Student: Which surface of the target, a GIY-YIG domain-containing protein from Gammaproteobacteria, does this nanobody cover?
Target: MYLIRTRLNTLYAGVTTDVDRRFKEHASNSKKGARYLRGKGPLALMWHQAIGDKREAMSIEYKIKQIDRKKKLSLIHGSLTLDDILAHNK
Starting nanobody: QVQLVETGGGLVQPGGSLRLSCTASGFTFSYYAMTWYRQAPGKQRELVAVIDPYGSYINYTDSVRGRFTISRDNTKNMVYLQMNSLKPEDTAVYYCNVGGSDSWGQGTQVTVSS

Modelled complex:
Amino acid sequence: MYLIRTRLNTLYAGVTTDVDRRFKEHASNSKKGARYLRGKGPLALMWHQAIGDKREAMSIEYKIKQIDRKKKLSLIHGSLTLDDILAHNK
Amino acid sequence: QVQLVETGGGLVQPGGSLRLSCTASGFTFSYYAMTWYRQAPGKQRELVAVIDPYGSYINYTDSVRGRFTISRDNTKNMVYLQMNSLKPEDTAVYYCNVGGSDSWGQGTQVTVSS
């Protein structure tokens, strides 16, 4: 799981097997990047943590995408862990 | 592979200052927010400060706000922590980190003794 901050100070959550590659895709403004992030650079990778393998990460992507801004900031600031979020929304 | 090397710790009296440095490699440093954590004996590791790649987003844990300053140099792949007005409760091993990742260096010991 990773969190990207946009120029507009919004936080985008995603999952990937390769955070460096995925961030480069988002930052390039190419069709490979998320539509939501296009034209919203400069982008910053604020936080990332391993969730397990790709299958596990994708099975929880829907939950990760619904995390509100307060929880995203709490992850970045270390007052909340990914395990806290996943245990609450199994 | 991610490598993180912390330096600049030491023994200092209360009210003193230290500047910590972290050298980072094995990833594209300019993409990532960098963080400082600390771990006191018998306690869990806690986040101290975070800085985004551009220096435009900075946050601190409440106990260090106004006393500590995080900064970075993307040309040298380095992150810094300036610690002023040090207190005995700041005694810990300090670690830099790549945005909450599982990669850790050996850390640097900071001891503030009365």
């Amino acid at each position: 799981m990773y969190l990207i901050r946009t120029r507009l100070n919004t936080l985008y959550a995603g999952v990937t097997t390769d955070v460096d590659r995925r961030f480069k895709e988002h930052a390039s403004n190419s069709k490979k990047g998320a539509r939501y992030l296009r034209g919203k650079g400069p982008l910053a990778l604020m936080w990332h943590q391993a969730i397990g393998d790709k299958r596990e990460a994708m099975s929880i992507e829907y939950k990760i995408k619904q995390i509100d801004r307060k929880k995203k900031l709490s992850l970045i600031h270390g007052s909340l862990t990914l395990d806290d979020i996943l245990a609450h929304n199994k | 592979q991610v490598q993180l090397v912390e330096t600049g710790g030491g023994l200092v009296q209360p009210g003193g200052s230290l500047r910590l440095s972290c050298t980072a490699s094995g990833f594209t440093f300019s993409y990532y927010a960098m963080t400082w954590y600390r771990q006191a004996p018998g306690k869990q590791r806690e986040l101290v400060a975070v800085i985004d790649p551009y220096g435009s987003y900075i946050n601190y844990t409440d106990s260090v706000r106004g006393r500590f300053t995080i900064s970075r140099d993307n040309t040298k792949n380095m992150v810094y922590l300036q610690m002023n007005s040090l207190k005995p409760e700041d005694t810990a091993v300090y670690y830099c980190n790549v945005g909450g990742s599982d990669s850790w260096g050996q850390g640097t010991q900071v001891t503030v003794s009365s």

Tutor: It covers the target strand from A44 to H48, nearby R5, and helical residues on either side, including D20, F23 and H77. Numbering is sequential along each chain, not an antibody scheme. All structures and outcomes here are computed, with no experiment behind them.

Student: Taking the best design so far as the reference, how would the binder fare with Y32R in CDR1?

Tutor: Likely better, so this variant becomes the reference. Tyrosine lies against the target's V19, D20, L45 and H48 and hydrogen-bonds to D20. Arginine keeps only L45, adding a hydrogen bond to its backbone. The binder's T28 loses its bond to D20, while its Y31 gains one and packs against L45, so the benefit may come from repositioning Y31.

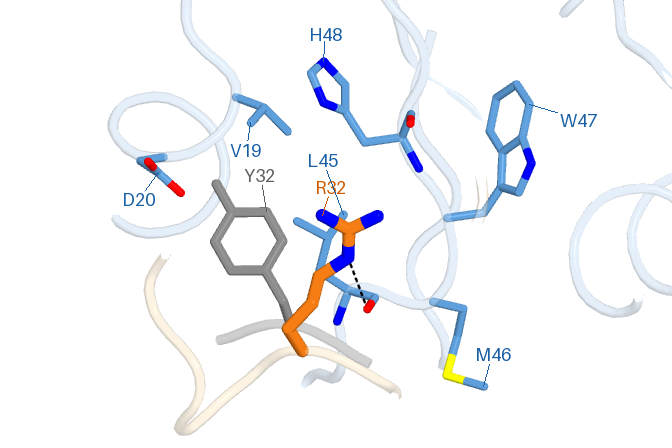
Y32R near target D20, L45 and H48, with the old side chain gray, the new one orange and target residues blue. Here and below, any dashes link polar atoms that lie close in one sampled model; the text follows the consensus of the predictions, so the two can differ.

Student: Tell me whether Y31L affects binding.

Tutor: It seems to: predicted binding weakens sharply, and no reliable pose emerges. Tyrosine reaches the target's D20 with its hydroxyl, rests on F23 and L45, and pairs backbones with L45. Leucine has neither hydroxyl nor aromatic ring, which probably explains the loss.

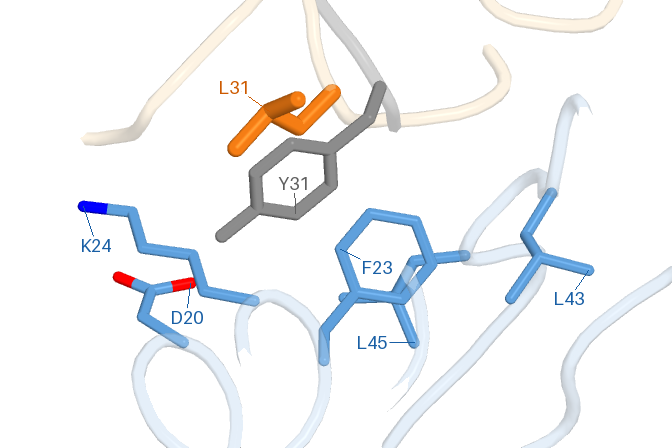
Y31L beside target D20, F23 and L45.

Student: What is expected of P53L in CDR2 with G100D in CDR3?

Tutor: Binding is likely much impaired, with no dependable placement. Proline sits against the target's A44, while glycine skims W47, H48 and Q49. Losing a rigid ring or adding a charge could each be responsible.

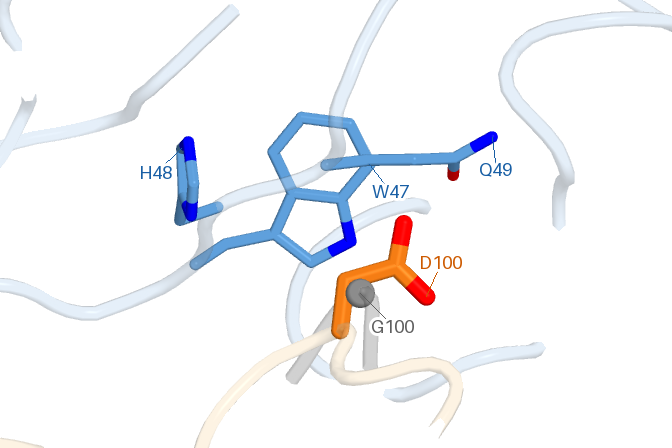
G100D near target W47, H48 and Q49, with the variant laid onto the earlier design's pose.

Student: A variant with R32P, Y57L and N59E binds about as well as the reference. True or false?

Tutor: False; it is predicted to bind far worse. Proline only grazes the target's L45, losing the hydrogen bond. In CDR2, leucine keeps tyrosine's contact with R5 but gives up M46 and the bond to H77, and glutamate loses asparagine's faint touch on H77. New bonds elsewhere, to the I76 and W47 backbones, apparently don't compensate.

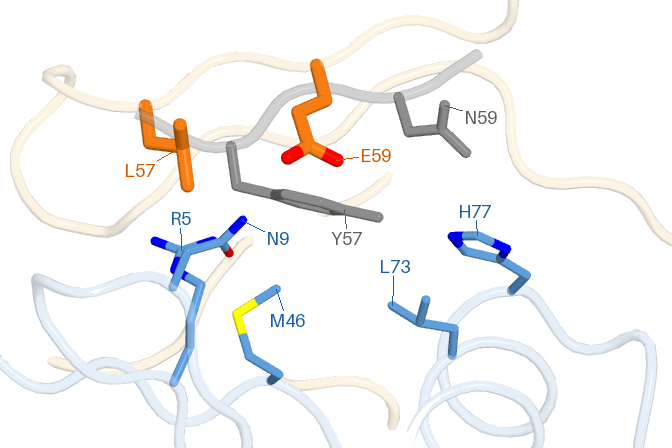
Y57L and N59E near target R5, M46 and H77.

Student: How would the binder do with R32Y and G100S?

Tutor: Likely worse. Tyrosine recovers its original contacts and serine rests on the target's W47, but the binder's Y31 loses its D20 bond and L45 packing. That fits the idea that Y31's placement matters, though serine may contribute.

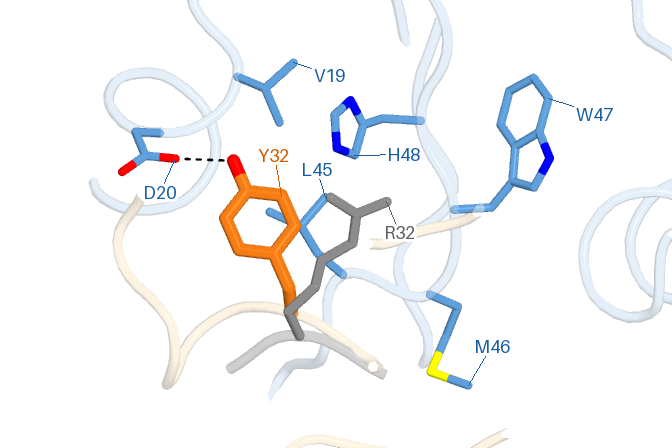
R32Y among target V19, D20, L45 and H48.

Student: Do A33R and G99Q change binding?

Tutor: They seem to: the prediction is far weaker and gives no trustworthy pose. The binder's A33 pairs backbones with the target's L45 and touches M46, while G99 pairs with H48. Backbone pairing needs a close approach, which either long side chain might obstruct.

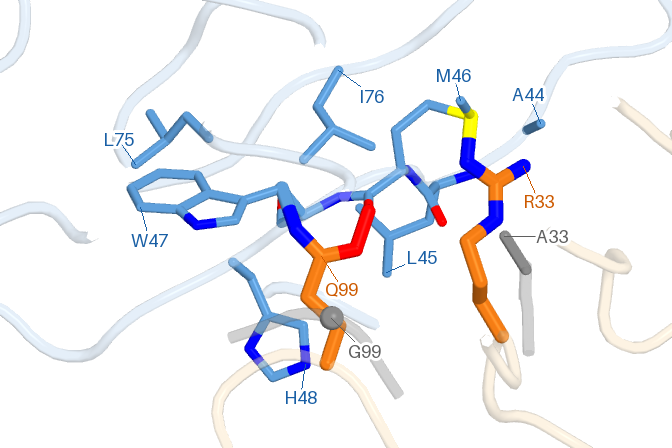
G99Q and A33R along target L45, M46, W47 and H48.

Student: Give me the expected outcome of D52W with G99R.

Tutor: Likely severely impaired, with the pose left uncertain. The binder's D52 forms a salt bridge with the target's R5 and touches M46. Tryptophan cannot supply that charge, and arginine adds bulk where G99 meets H48. Either could be the cause.

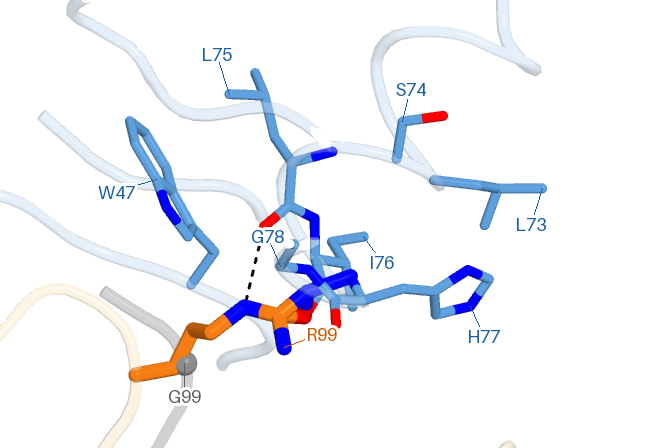
G99R near target W47, I76 and H77.

Student: Y31F with A33E leaves binding about the same. Is that true?

Tutor: No; modelled binding is far worse, without a credible pose. Phenylalanine keeps the ring but lacks the hydroxyl that bonds to the target's D20. Glutamate puts a charge where alanine meets the hydrophobic M46. Their effects can't be separated here.

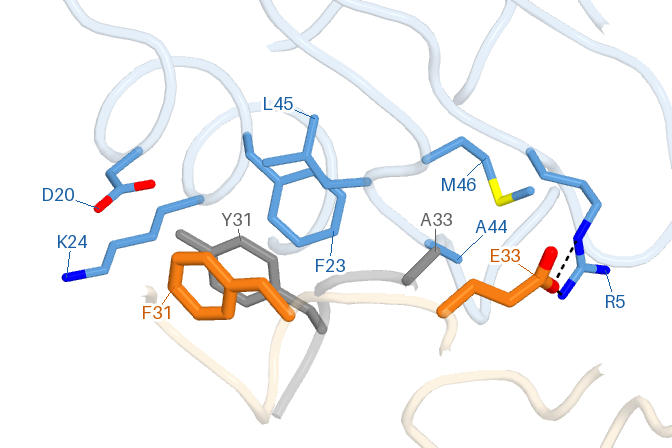
Y31F and A33E near target D20, F23, L45 and M46.

Student: Were the binder to carry Y54H in CDR2, how would it compare?

Tutor: Likely on par, so the reference stays. Histidine keeps tyrosine's contact with the target's P42 and its hydrogen bond to the L43 backbone. It loses packing on L43 and A44, which seems dispensable.

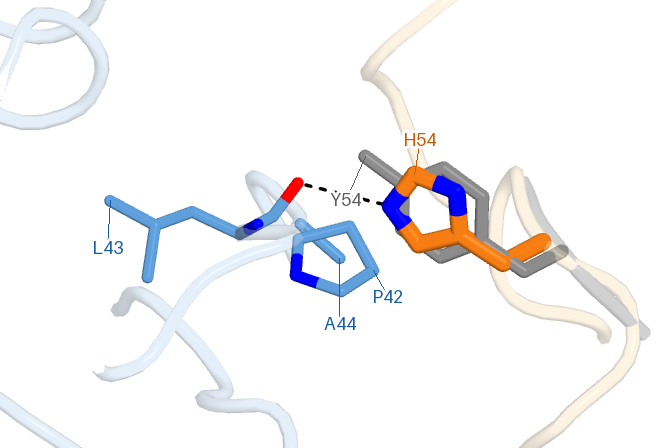
Y54H beside target P42, L43 and A44.

Student: Tell me whether V50T, P53I and Y57M together affect binding.

Tutor: They appear to: expected binding drops steeply, and no convincing pose remains. Valine only brushes the target's H77, but proline packs against A44, and tyrosine lies on R5 and M46 and bonds to H77. Both P53 and Y57 have been replaced in other poor variants, though never alone.

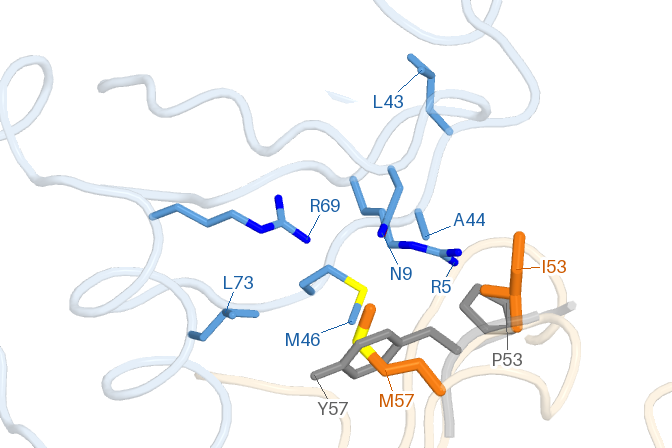
Y57M and P53I near target R5, A44 and M46.

Student: What is the forecast for G99S?

Tutor: Likely comparable, so it isn't kept. Serine preserves the backbone bond to the target's H48, and adds contact with W47 and a hydrogen bond to the I76 backbone. A small side chain seems to fit, but these additions bring no clear gain.

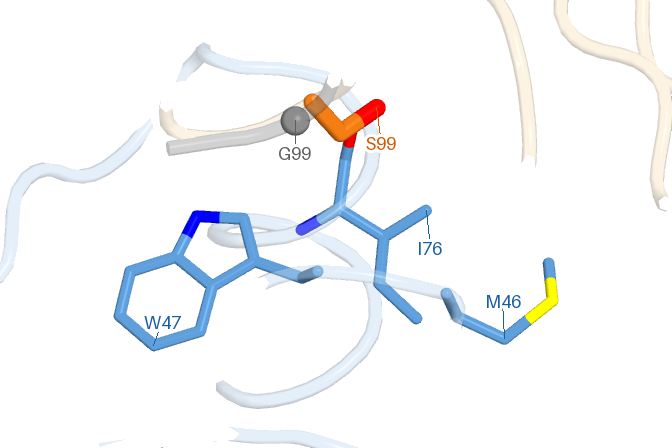
G99S near target M46, W47 and I76.

Student: True or false: a variant with R32Y, Y54H and S56T matches the reference?

Tutor: False; it is predicted to bind worse. Threonine keeps serine's bond to the target's R5, and histidine behaves as it does alone, where it is neutral. Suspicion falls on tyrosine 32, whose return again accompanies the binder's Y31 losing its D20 bond and L45 packing.

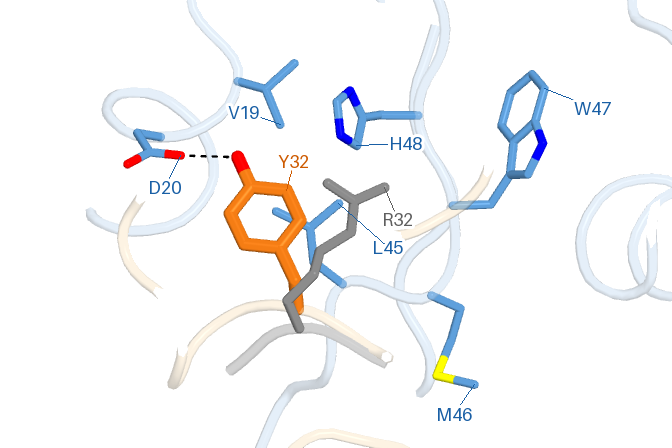
R32Y near target V19, D20, L45 and H48.

Student: How would Y54H fare alongside G99P?

Tutor: Likely better, and both mutations enter the reference. Histidine again holds the target's P42 and L43 backbone. Proline keeps the backbone bond to H48 and nestles against M46, W47 and I76. Since Y54H alone is neutral, proline probably supplies the gain, by covering that hydrophobic patch and perhaps stiffening CDR3.

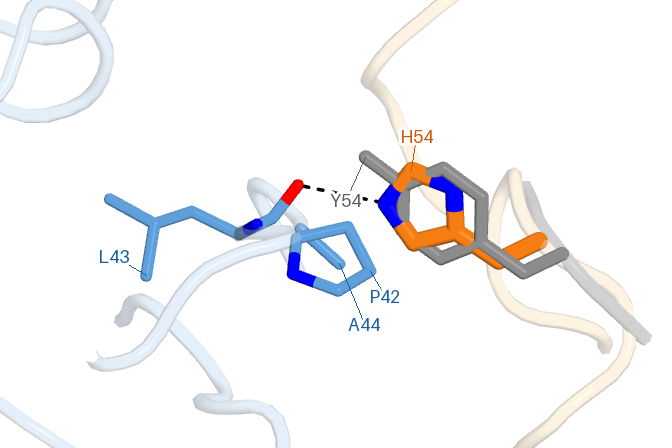
Y54H against target P42, L43 and A44.

Student: Does S56L make a difference?

Tutor: It doesn't appear to in the prediction, and the reference stands. Serine bonds to the target's R5 through both backbone and side chain. Leucine retains only the backbone bond, suggesting the hydroxyl is optional.

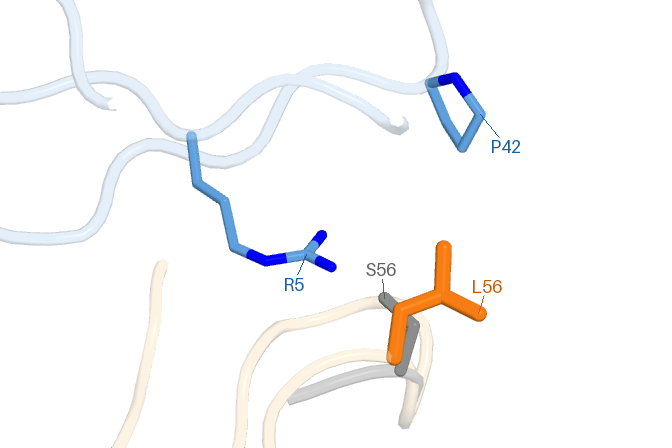
S56L near target R5 and P42.

Student: Report the expected outcome of G55N, S56T and N59Q.

Tutor: Likely improved, so all three CDR2 mutations are carried forward. The contacts don't explain why. Position 55 has no steady target partner either way, threonine repeats serine's bonds to R5, and glutamine, like asparagine, just grazes H77. No single mutation can take the credit.

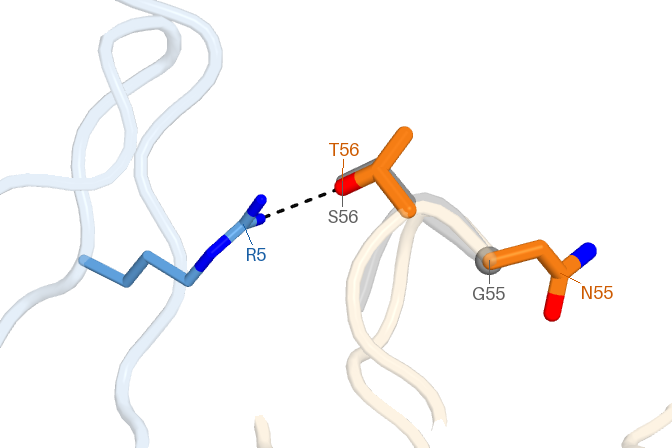
S56T and G55N near target R5.

Student: R32Y, Q59N and P99G together bind about like the reference. True or false?

Tutor: False; computed binding is far worse. Glycine keeps the backbone bond to the target's H48 but abandons M46, W47 and I76. With tyrosine back at 32, the binder's Y31 again loses its D20 bond and L45 packing, while position 59 still only skims H77. Two earlier gains seem undone together.

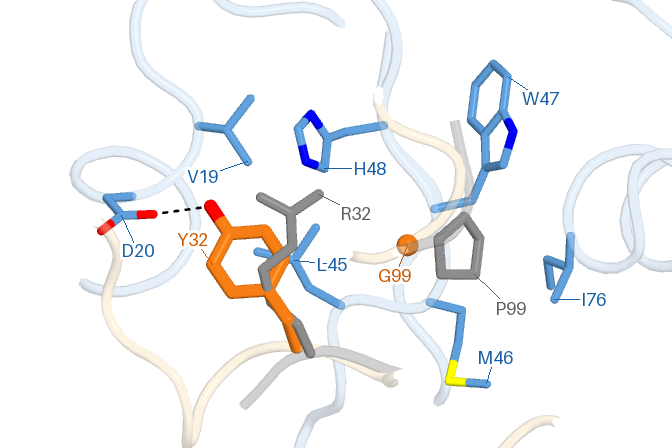
R32Y and P99G near target D20, L45, M46, W47 and I76.

Student: What if the binder carries P99G, G100L and S101A?

Tutor: It is likely worse than the reference. Leucine gains contact with the target's H48, while alanine loses serine's light touch there. Proline's packing on M46, W47 and I76 disappears, plausibly the main cost, though it isn't isolated.

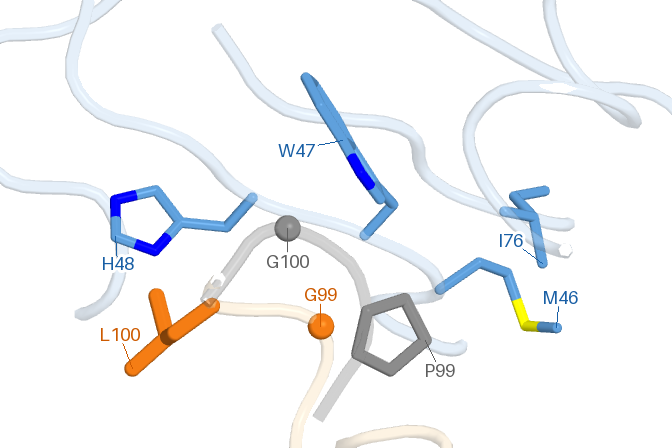
P99G and G100L near target M46, W47, H48 and I76.

Student: Tell me whether D52G with G100T affects binding.

Tutor: It seems to: predicted binding falls greatly, with no well-defined pose. Glycine removes the salt bridge to the target's R5 and the side chain against M46, while threonine adds a branch beside W47, H48 and Q49. Both variants lacking D52 fare badly, which points to the salt bridge, but each carries a second mutation.

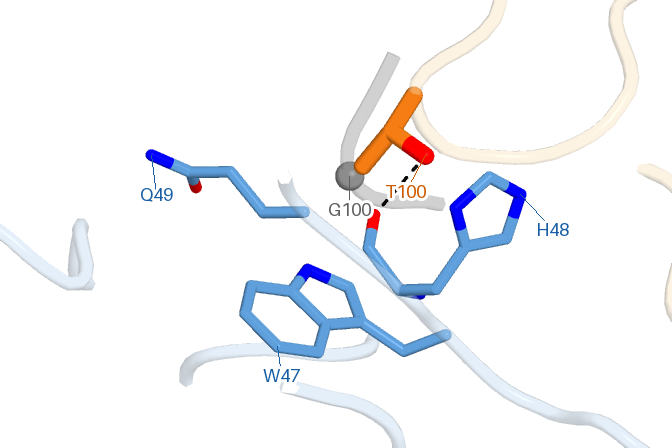
G100T near target W47, H48 and Q49.

Student: Which design is best overall?

Tutor: The one carrying Y32R, Y54H, G55N, S56T, N59Q and G99P. It is predicted to bind far better than the start, with moderate confidence in its interface.
Final nanobody: QVQLVETGGGLVQPGGSLRLSCTASGFTFSYRAMTWYRQAPGKQRELVAVIDPHNTYIQYTDSVRGRFTISRDNTKNMVYLQMNSLKPEDTAVYYCNVPGSDSWGQGTQVTVSS

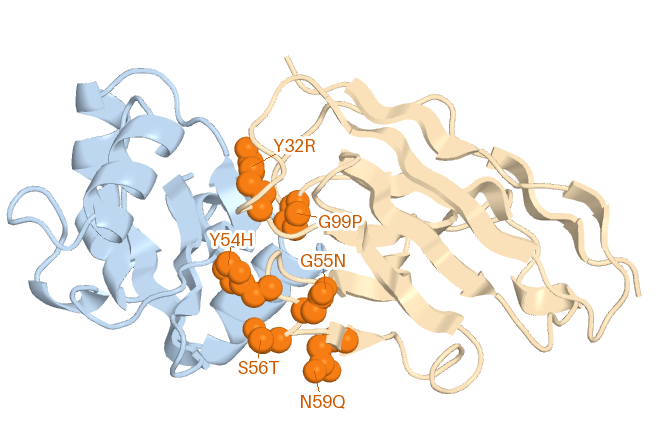
The whole final complex, with the target pale blue, the binder pale orange and side chains that differ from the start as orange spheres.

Student: So what does this target want from a binder?

Tutor: The predictions favor close backbone pairing with its exposed strand: binder positions 31 and 33 with L45, and 99 with H48. They favor tyrosine at 31, bonding to the target's D20 and covering F23 and L45, and arginine over tyrosine at 32, apparently because Y31 then sits better. At 99 they favor proline, whose compact ring meets the target's M46, W47 and I76.

On evidence from combined mutations only, they also favor keeping the binder's small A33, acidic D52 facing the target's R5, P53 against A44, and Y57 spanning R5, M46, L73 and H77. Binder position 54 accepts tyrosine or histidine, and 56 accepts serine, threonine or leucine. N55 and Q59 are favored only as part of a group with T56.

Avoid leucine at 31, and be wary of long or charged side chains at 33 and 99, or of losing the acid at 52. Extra contacts alone don't guarantee better predicted binding.